# Mutating a nanobody against YtxJ

Target, the bacillithiol system redox-active protein YtxJ from Gracilimonas: MNFFKTLGNIFSNQGREEELTSSESGWNRVSSEKEVDEIILSSNHKTQVLYKHSTRCATSFFALQNLKSISEEKIKKTDFYLIDVIGQRNIAGYISQQLHVRHESPQVLILRDGKVVWHGSHHMVQTDNVVRYL

Starting nanobody (VHH): QVQLQESGGGLVQAGGSLRLSCAASGNILSGNSMGWYRQAPGKEREFVAAIFRDGSSSYADSVKGRFTISRDNAKNTVYLQMNSLKPEDTAVYYCASLGRRYWGQGTQVTVSS

This is the structural model for those sequences.
Amino acid sequence: MNFFKTLGNIFSNQGREEELTSSESGWNRVSSEKEVDEIILSSNHKTQVLYKHSTRCATSFFALQNLKSISEEKIKKTDFYLIDVIGQRNIAGYISQQLHVRHESPQVLILRDGKVVWHGSHHMVQTDNVVRYL
Amino acid sequence: QVQLQESGGGLVQAGGSLRLSCAASGNILSGNSMGWYRQAPGKEREFVAAIFRDGSSSYADSVKGRFTISRDNAKNTVYLQMNSLKPEDTAVYYCASLGRRYWGQGTQVTVSS
């Protein structure tokens, strides 16, 4: 429920977006390598989206704005996770190691059935690309 | 290029037990949480059990109470102890890291009624 309302708030509070909790923003935070493993396991039951972003809000703001076009039905069937590549470098690296996808930022990885079904970085981080794999 | 090798499969009667082994090369076990998956004829591969790097484990509902996953880091091996086997457990069993960066070629388990 909370993650559905936060996309609009992120847009209007661009300067504070970095300080929002994952529950307030509609995105889950990842705080440990074990949580990464649990996300990978959960992808056997529900699509998991990992978003690696910079703490420099301009890039994150652009990528998050593009998610507004994702339908509510697809959002309810998907878990979204946010990784701060500056503050959580060890977690960003762990994801790359476990999933065998070169670390880049911004980067989205979509997981289903324990594997990466799509990933995209930089200009590929756009809602149209992500929605195709939800 | 075999980085994970399963063994211990075979033919067993319903109610019986079997222990699968997954021998890993290098640092695969120390660096990864591991799992067992299975694929029955005509079906998609499904999750069976996982053992996390901290030693905790998780199981599919269909095998809870009957299967036990474990690891021996000194032998670089992951095990799946399968008890009270049923014909529906018949499948090729695969060892893999949870992200499927590493996965094996599988071992056949056949449970006769």

The site is mostly helical. One target stretch presents Glu33, Lys34, Asp37, Glu38, Ile40, Leu41 and Asn44, and another presents Tyr94, Gln97, Gln98 and Leu99. Loop residues His100, Asp113 and Gly114 and strand residue Lys115 complete it. Numbering is sequential along each chain, rather than by an antibody scheme.

Every structure here is computed, and every outcome comes from comparing predicted interfaces rather than from measurement. Each mutant is made from the running best, initially the starting nanobody.

## p.Arg100Gln

Of the starting design and the p.Arg100Gln mutant, the better predicted binder is the mutant, which becomes the running best. In CDR3, Arg100 hydrogen-bonds to the target's Asp113 backbone and rests against Gly114 and Lys115, bringing two positive charges together. Glutamine keeps the hydrogen bond and the Gly114 contact, so the gain probably reflects relief of that repulsion.

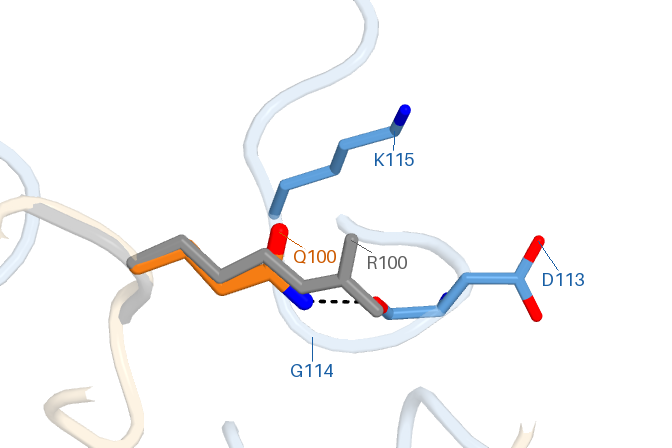
Binder p.Arg100Gln beside target Asp113, Gly114 and Lys115, with the old side chain gray, the new one orange and target residues blue. Here and below, any dashes link polar atoms that lie close in one sampled model; the description keeps to bonds found in a majority of the models.

## p.Arg53Ile, p.Leu98Phe and p.Gln100Ser

With p.Arg53Ile, p.Leu98Phe and p.Gln100Ser together, predicted binding deteriorates sharply. In the running best, CDR2 Arg53 forms a salt bridge with target Glu33, CDR3 Leu98 lies against target Asp37, and Gln100 bonds to the target's Asp113 backbone. The mutant cannot be placed reliably, and no single mutation can be blamed.

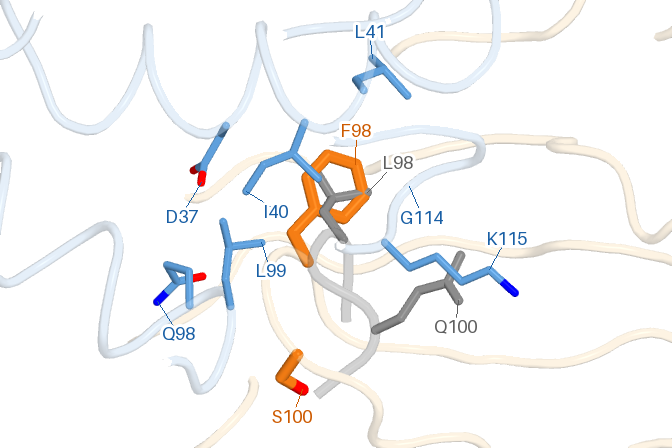
Binder p.Leu98Phe and p.Gln100Ser, overlaid on the earlier pose, with target Asp37, Ile40, Leu41 and Gly114.

## p.Gly99Glu

The p.Gly99Glu mutation greatly weakens predicted binding. CDR3 Gly99 just grazes target Ile40, Gln98, Leu99 and Gly114. The mutant has no trustworthy pose, but a long, charged side chain plausibly fits badly in this close, partly hydrophobic space.

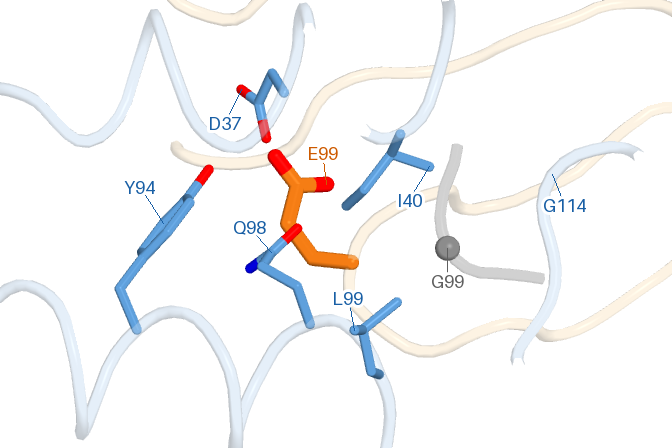
Binder p.Gly99Glu, overlaid on the earlier pose, near target Ile40, Gln98, Leu99 and Gly114.

## p.Leu29Phe, p.Asn32Tyr and p.Arg101Ile

Between the running best and the mutant carrying p.Leu29Phe, p.Asn32Tyr and p.Arg101Ile, the prediction favors the mutant, and all three carry forward. CDR1 position 29 makes no consistent target contact before or after. Nearby, Asn32 only brushes target Gln98, whereas the larger Tyr32 packs against it and hydrogen-bonds to target His100 and the Gln97 backbone.

In CDR3, Ile101 gives up arginine's bond to that same backbone, stays against target His100 and adds hydrophobic contact with Leu99. Binder Leu98 also gains target Ile40, and binder Tyr102 gains target His100. The broader packing may explain the improvement, though this mutant does not separate the contributions.

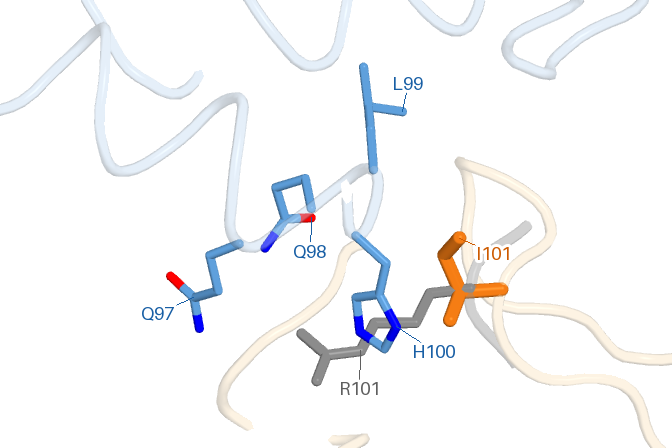
Binder p.Arg101Ile with target Gln97, Gln98, Leu99 and His100.

## p.Gly31Ile

With p.Gly31Ile, modelled binding holds about steady, and the running best keeps glycine. This CDR1 position bonds to target Gln98 through its backbone, which isoleucine can also do. New packing against target Gln97 is perhaps offset by binder Leu98 losing target Ile40 and Leu41.

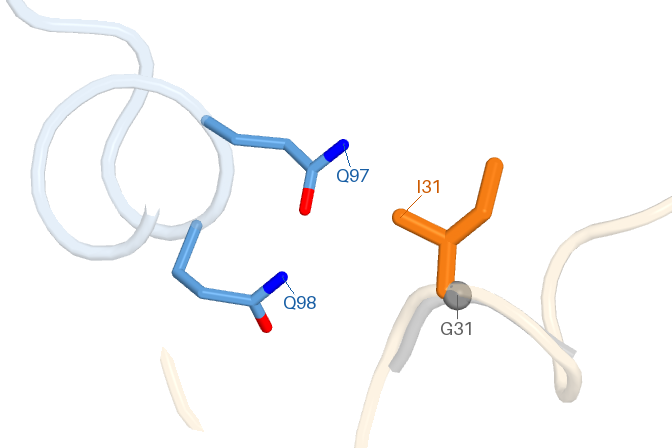
Binder p.Gly31Ile beside target Gln97 and Gln98.

## p.Arg53Leu

The p.Arg53Leu mutation leaves predicted binding essentially unchanged and is not kept. Binder Arg53 pairs with target Glu33 and leans on Tyr94. Leucine loses the salt bridge and scarcely reaches Tyr94, while binder Leu98 loses target Ile40. The ion pair therefore seems to add little, as is common when water competes for both charges.

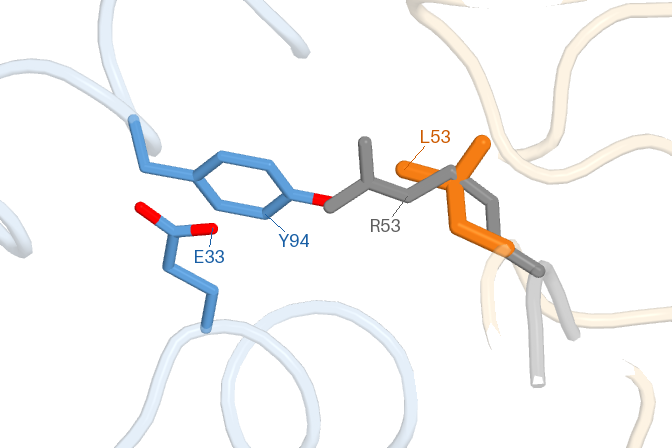
Binder p.Arg53Leu with target Glu33 and Tyr94.

## p.Tyr102Gly

Of the running best and the p.Tyr102Gly mutant, the running best is expected to bind better. Glycine removes this CDR3 ring's contact with target His100. In CDR1, Gly31 loses its bond to target Gln98, and Tyr32 loses its bonds to target Gln97 and His100. Binder Ser33, Leu98 and Gly99 gain hydrogen bonds to target Tyr94, Gln98 and Gly114, respectively, but these apparently do not compensate. Tyr102 may help hold the loops in position.

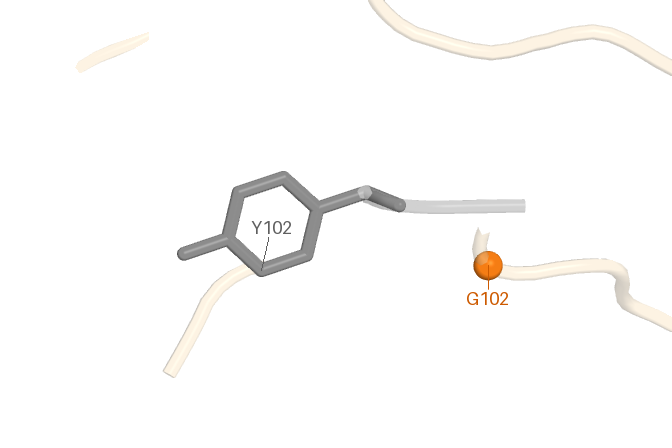
Binder p.Tyr102Gly, with the old binder overlaid on the new pose and no target residue near enough to draw.

## p.Gln100Thr

With p.Gln100Thr, computed binding stays roughly level, so glutamine remains. Threonine replaces the bond to the target's Asp113 backbone, and the packing against Gly114 and Lys115, with a bond to the Gly114 backbone. This target loop appears to accept either neutral polar side chain.

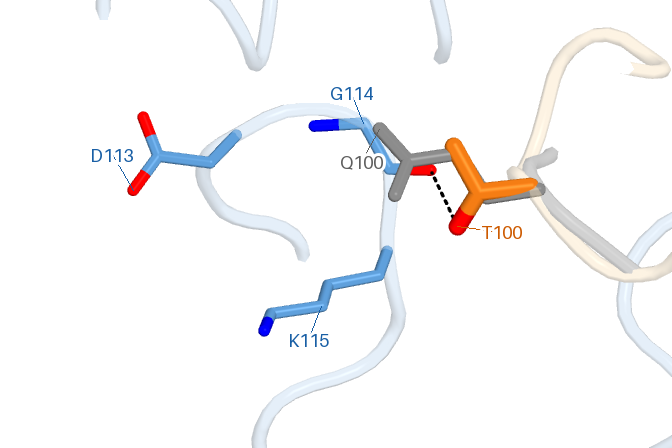
Binder p.Gln100Thr beside target Asp113, Gly114 and Lys115.

## p.Ile101Leu

The p.Ile101Leu mutation weakens predicted binding. Both isomers sit against target Leu99 and His100, and the only lost contact is between binder Gln100 and target Lys115. The contacts do not clearly explain the result; isoleucine's branching near the backbone may shape CDR3 more favorably.

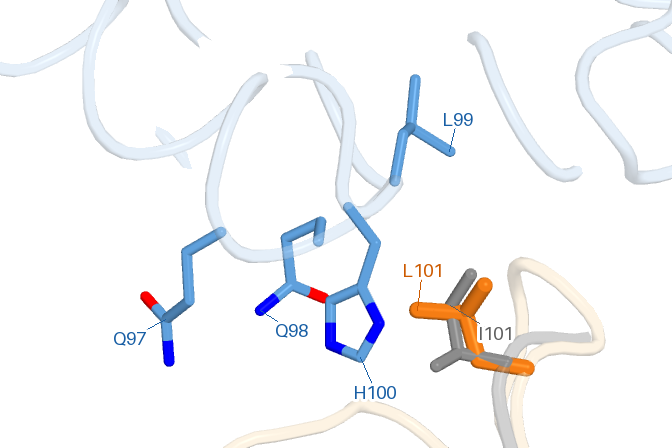
Binder p.Ile101Leu with target Gln97, Gln98, Leu99 and His100.

## p.Tyr32Ser

Against the p.Tyr32Ser mutant, the running best is by far the better predicted binder. Serine only skims target Gln98, losing tyrosine's packing there and its bonds to target His100 and the Gln97 backbone. Binder Gln100 also loses target Lys115. This isolates Tyr32 as important: its ring seems to supply both surface and reach that a short hydroxyl side chain lacks.

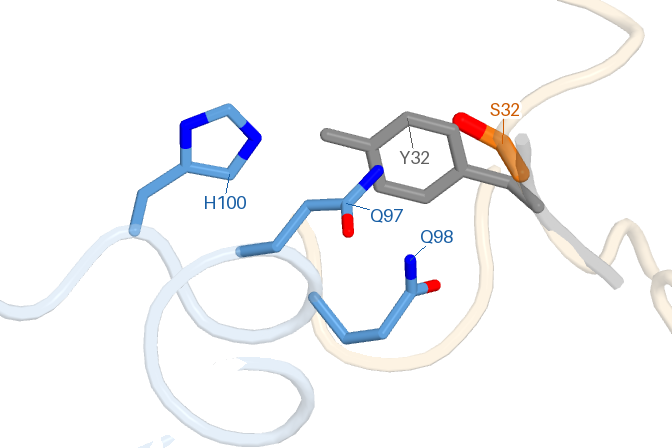
Binder p.Tyr32Ser with target Gln97, Gln98 and His100.

## p.Leu98Tyr

With p.Leu98Tyr, modelled binding deteriorates steeply. Binder Leu98 nestles against target Asp37, Ile40 and Leu41, and the mutant has no dependable pose. A rigid aromatic ring is probably too bulky here, which also fits the earlier mutant containing Phe98.

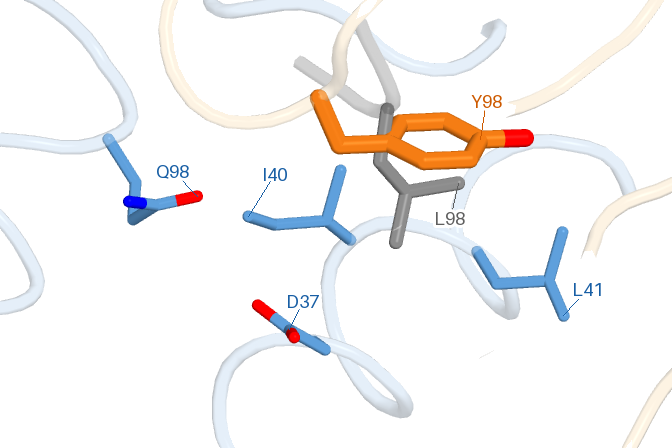
Binder p.Leu98Tyr, overlaid on the earlier pose, with target Asp37, Ile40, Leu41 and Gln98.

## p.Ser33Lys

The p.Ser33Lys mutation severely weakens predicted binding. CDR1 Ser33 hydrogen-bonds to target Asp37. Lysine offers a complementary charge, yet the mutant's placement is uncertain, suggesting that room matters more than charge at this position.

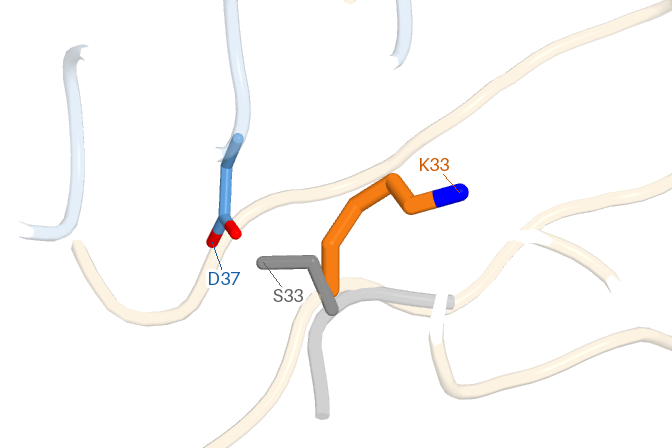
Binder p.Ser33Lys, overlaid on the earlier pose, beside target Asp37.

## p.Gly99Thr

Between the running best and the p.Gly99Thr mutant, the prediction favors the running best. Threonine packs against target Ile40, Gln98 and Leu99, which glycine hardly meets. However, binder Leu98 loses target Asp37 and Ile40, and binder Tyr102 loses target His100. Even a modest, neutral side chain seems to displace its neighbors.

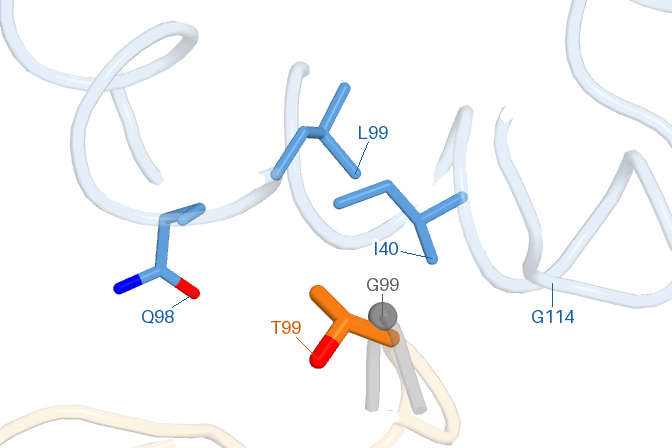
Binder p.Gly99Thr among target Ile40, Gln98, Leu99 and Gly114.

## p.Ser33Asn

With p.Ser33Asn, computed binding falls far below the running best. Asparagine still bonds to target Asp37, and binder Gly99 gains a backbone bond to target Gly114. But binder Tyr32 loses its bond to the target's Gln97 backbone, and CDR2 Ala50 and Phe52 lose target Leu41 and Glu38, respectively. As with lysine, extra size probably disturbs the surrounding fit.

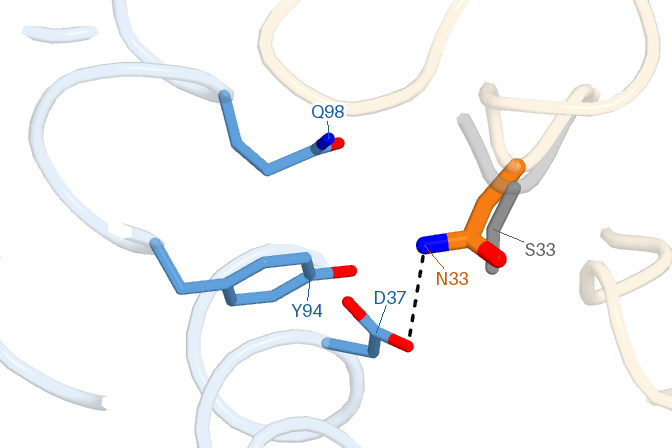
Binder p.Ser33Asn with target Asp37, Tyr94 and Gln98.

## p.Asp54Glu

The p.Asp54Glu mutation strengthens predicted binding and joins the running best. In CDR2, Asp54 both packs against target Lys34 and forms a salt bridge with it; glutamate keeps only the packing. Elsewhere, binder Ser33 gains a hydrogen bond to target Tyr94, and binder Arg53 gains one to target Gln97. The local contact does not explain the gain, which may come from a subtle repositioning.

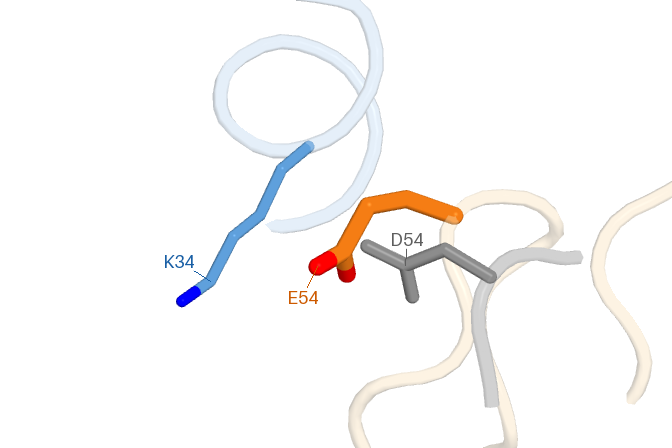
Binder p.Asp54Glu beside target Lys34, with the old binder overlaid on the new pose.

## p.Glu54Met, p.Gly99Glu and p.Tyr102Phe

Compared with the mutant carrying p.Glu54Met, p.Gly99Glu and p.Tyr102Phe, the running best is predicted to bind far better. Without a reliable pose, it is unclear whether binder positions 54 and 102 keep their respective contacts with target Lys34 and His100. Glu99 was very damaging alone and could account for the drop, so the other mutations cannot be judged.

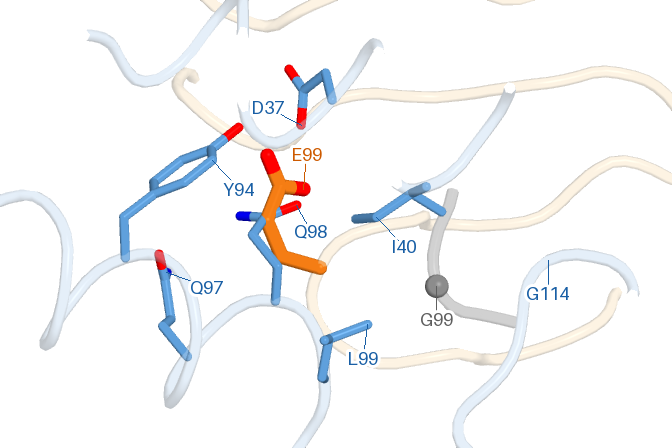
Binder p.Gly99Glu, overlaid on the earlier pose, among target Asp37, Ile40, Gln98, Leu99 and Gly114.

## The final design

The best design carries p.Leu29Phe, p.Asn32Tyr, p.Asp54Glu, p.Arg100Gln and p.Arg101Ile. It is predicted to bind far better than the start, with a confidently modelled interface.

Final nanobody: QVQLQESGGGLVQAGGSLRLSCAASGNIFSGYSMGWYRQAPGKEREFVAAIFREGSSSYADSVKGRFTISRDNAKNTVYLQMNSLKPEDTAVYYCASLGQIYWGQGTQVTVSS

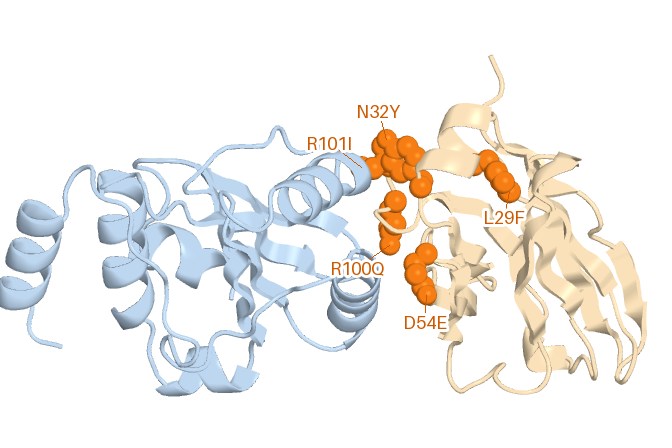
The final complex, with the target pale blue, the binder pale orange and side chains that differ from the start as orange spheres.

## What YtxJ wants from a binder

Around target Gln97 to His100, the predictions favor aromatic and hydrophobic packing from binder Tyr32, Ile101 and Tyr102, with Tyr32 also supplying hydrogen bonds. Against target Asp37, Ile40 and Leu41, they favor a close fit from the binder's small polar Ser33, aliphatic Leu98 and neighboring Gly99. Binder Phe47, Ala50 and Phe52 also cover target Leu41, although no mutant tests them.

Near target Lys115, a neutral hydrogen-bonding residue is preferred at binder position 100, and near target Lys34, glutamate outranks aspartate at binder position 54. Binder positions 31 and 53 each tolerate the single hydrophobic replacement tried.

On the binder, the predictions disfavor enlarging positions 33 or 99, an aromatic ring at 98, arginine at 100, leucine at 101, and stripping the ring from 32 or 102.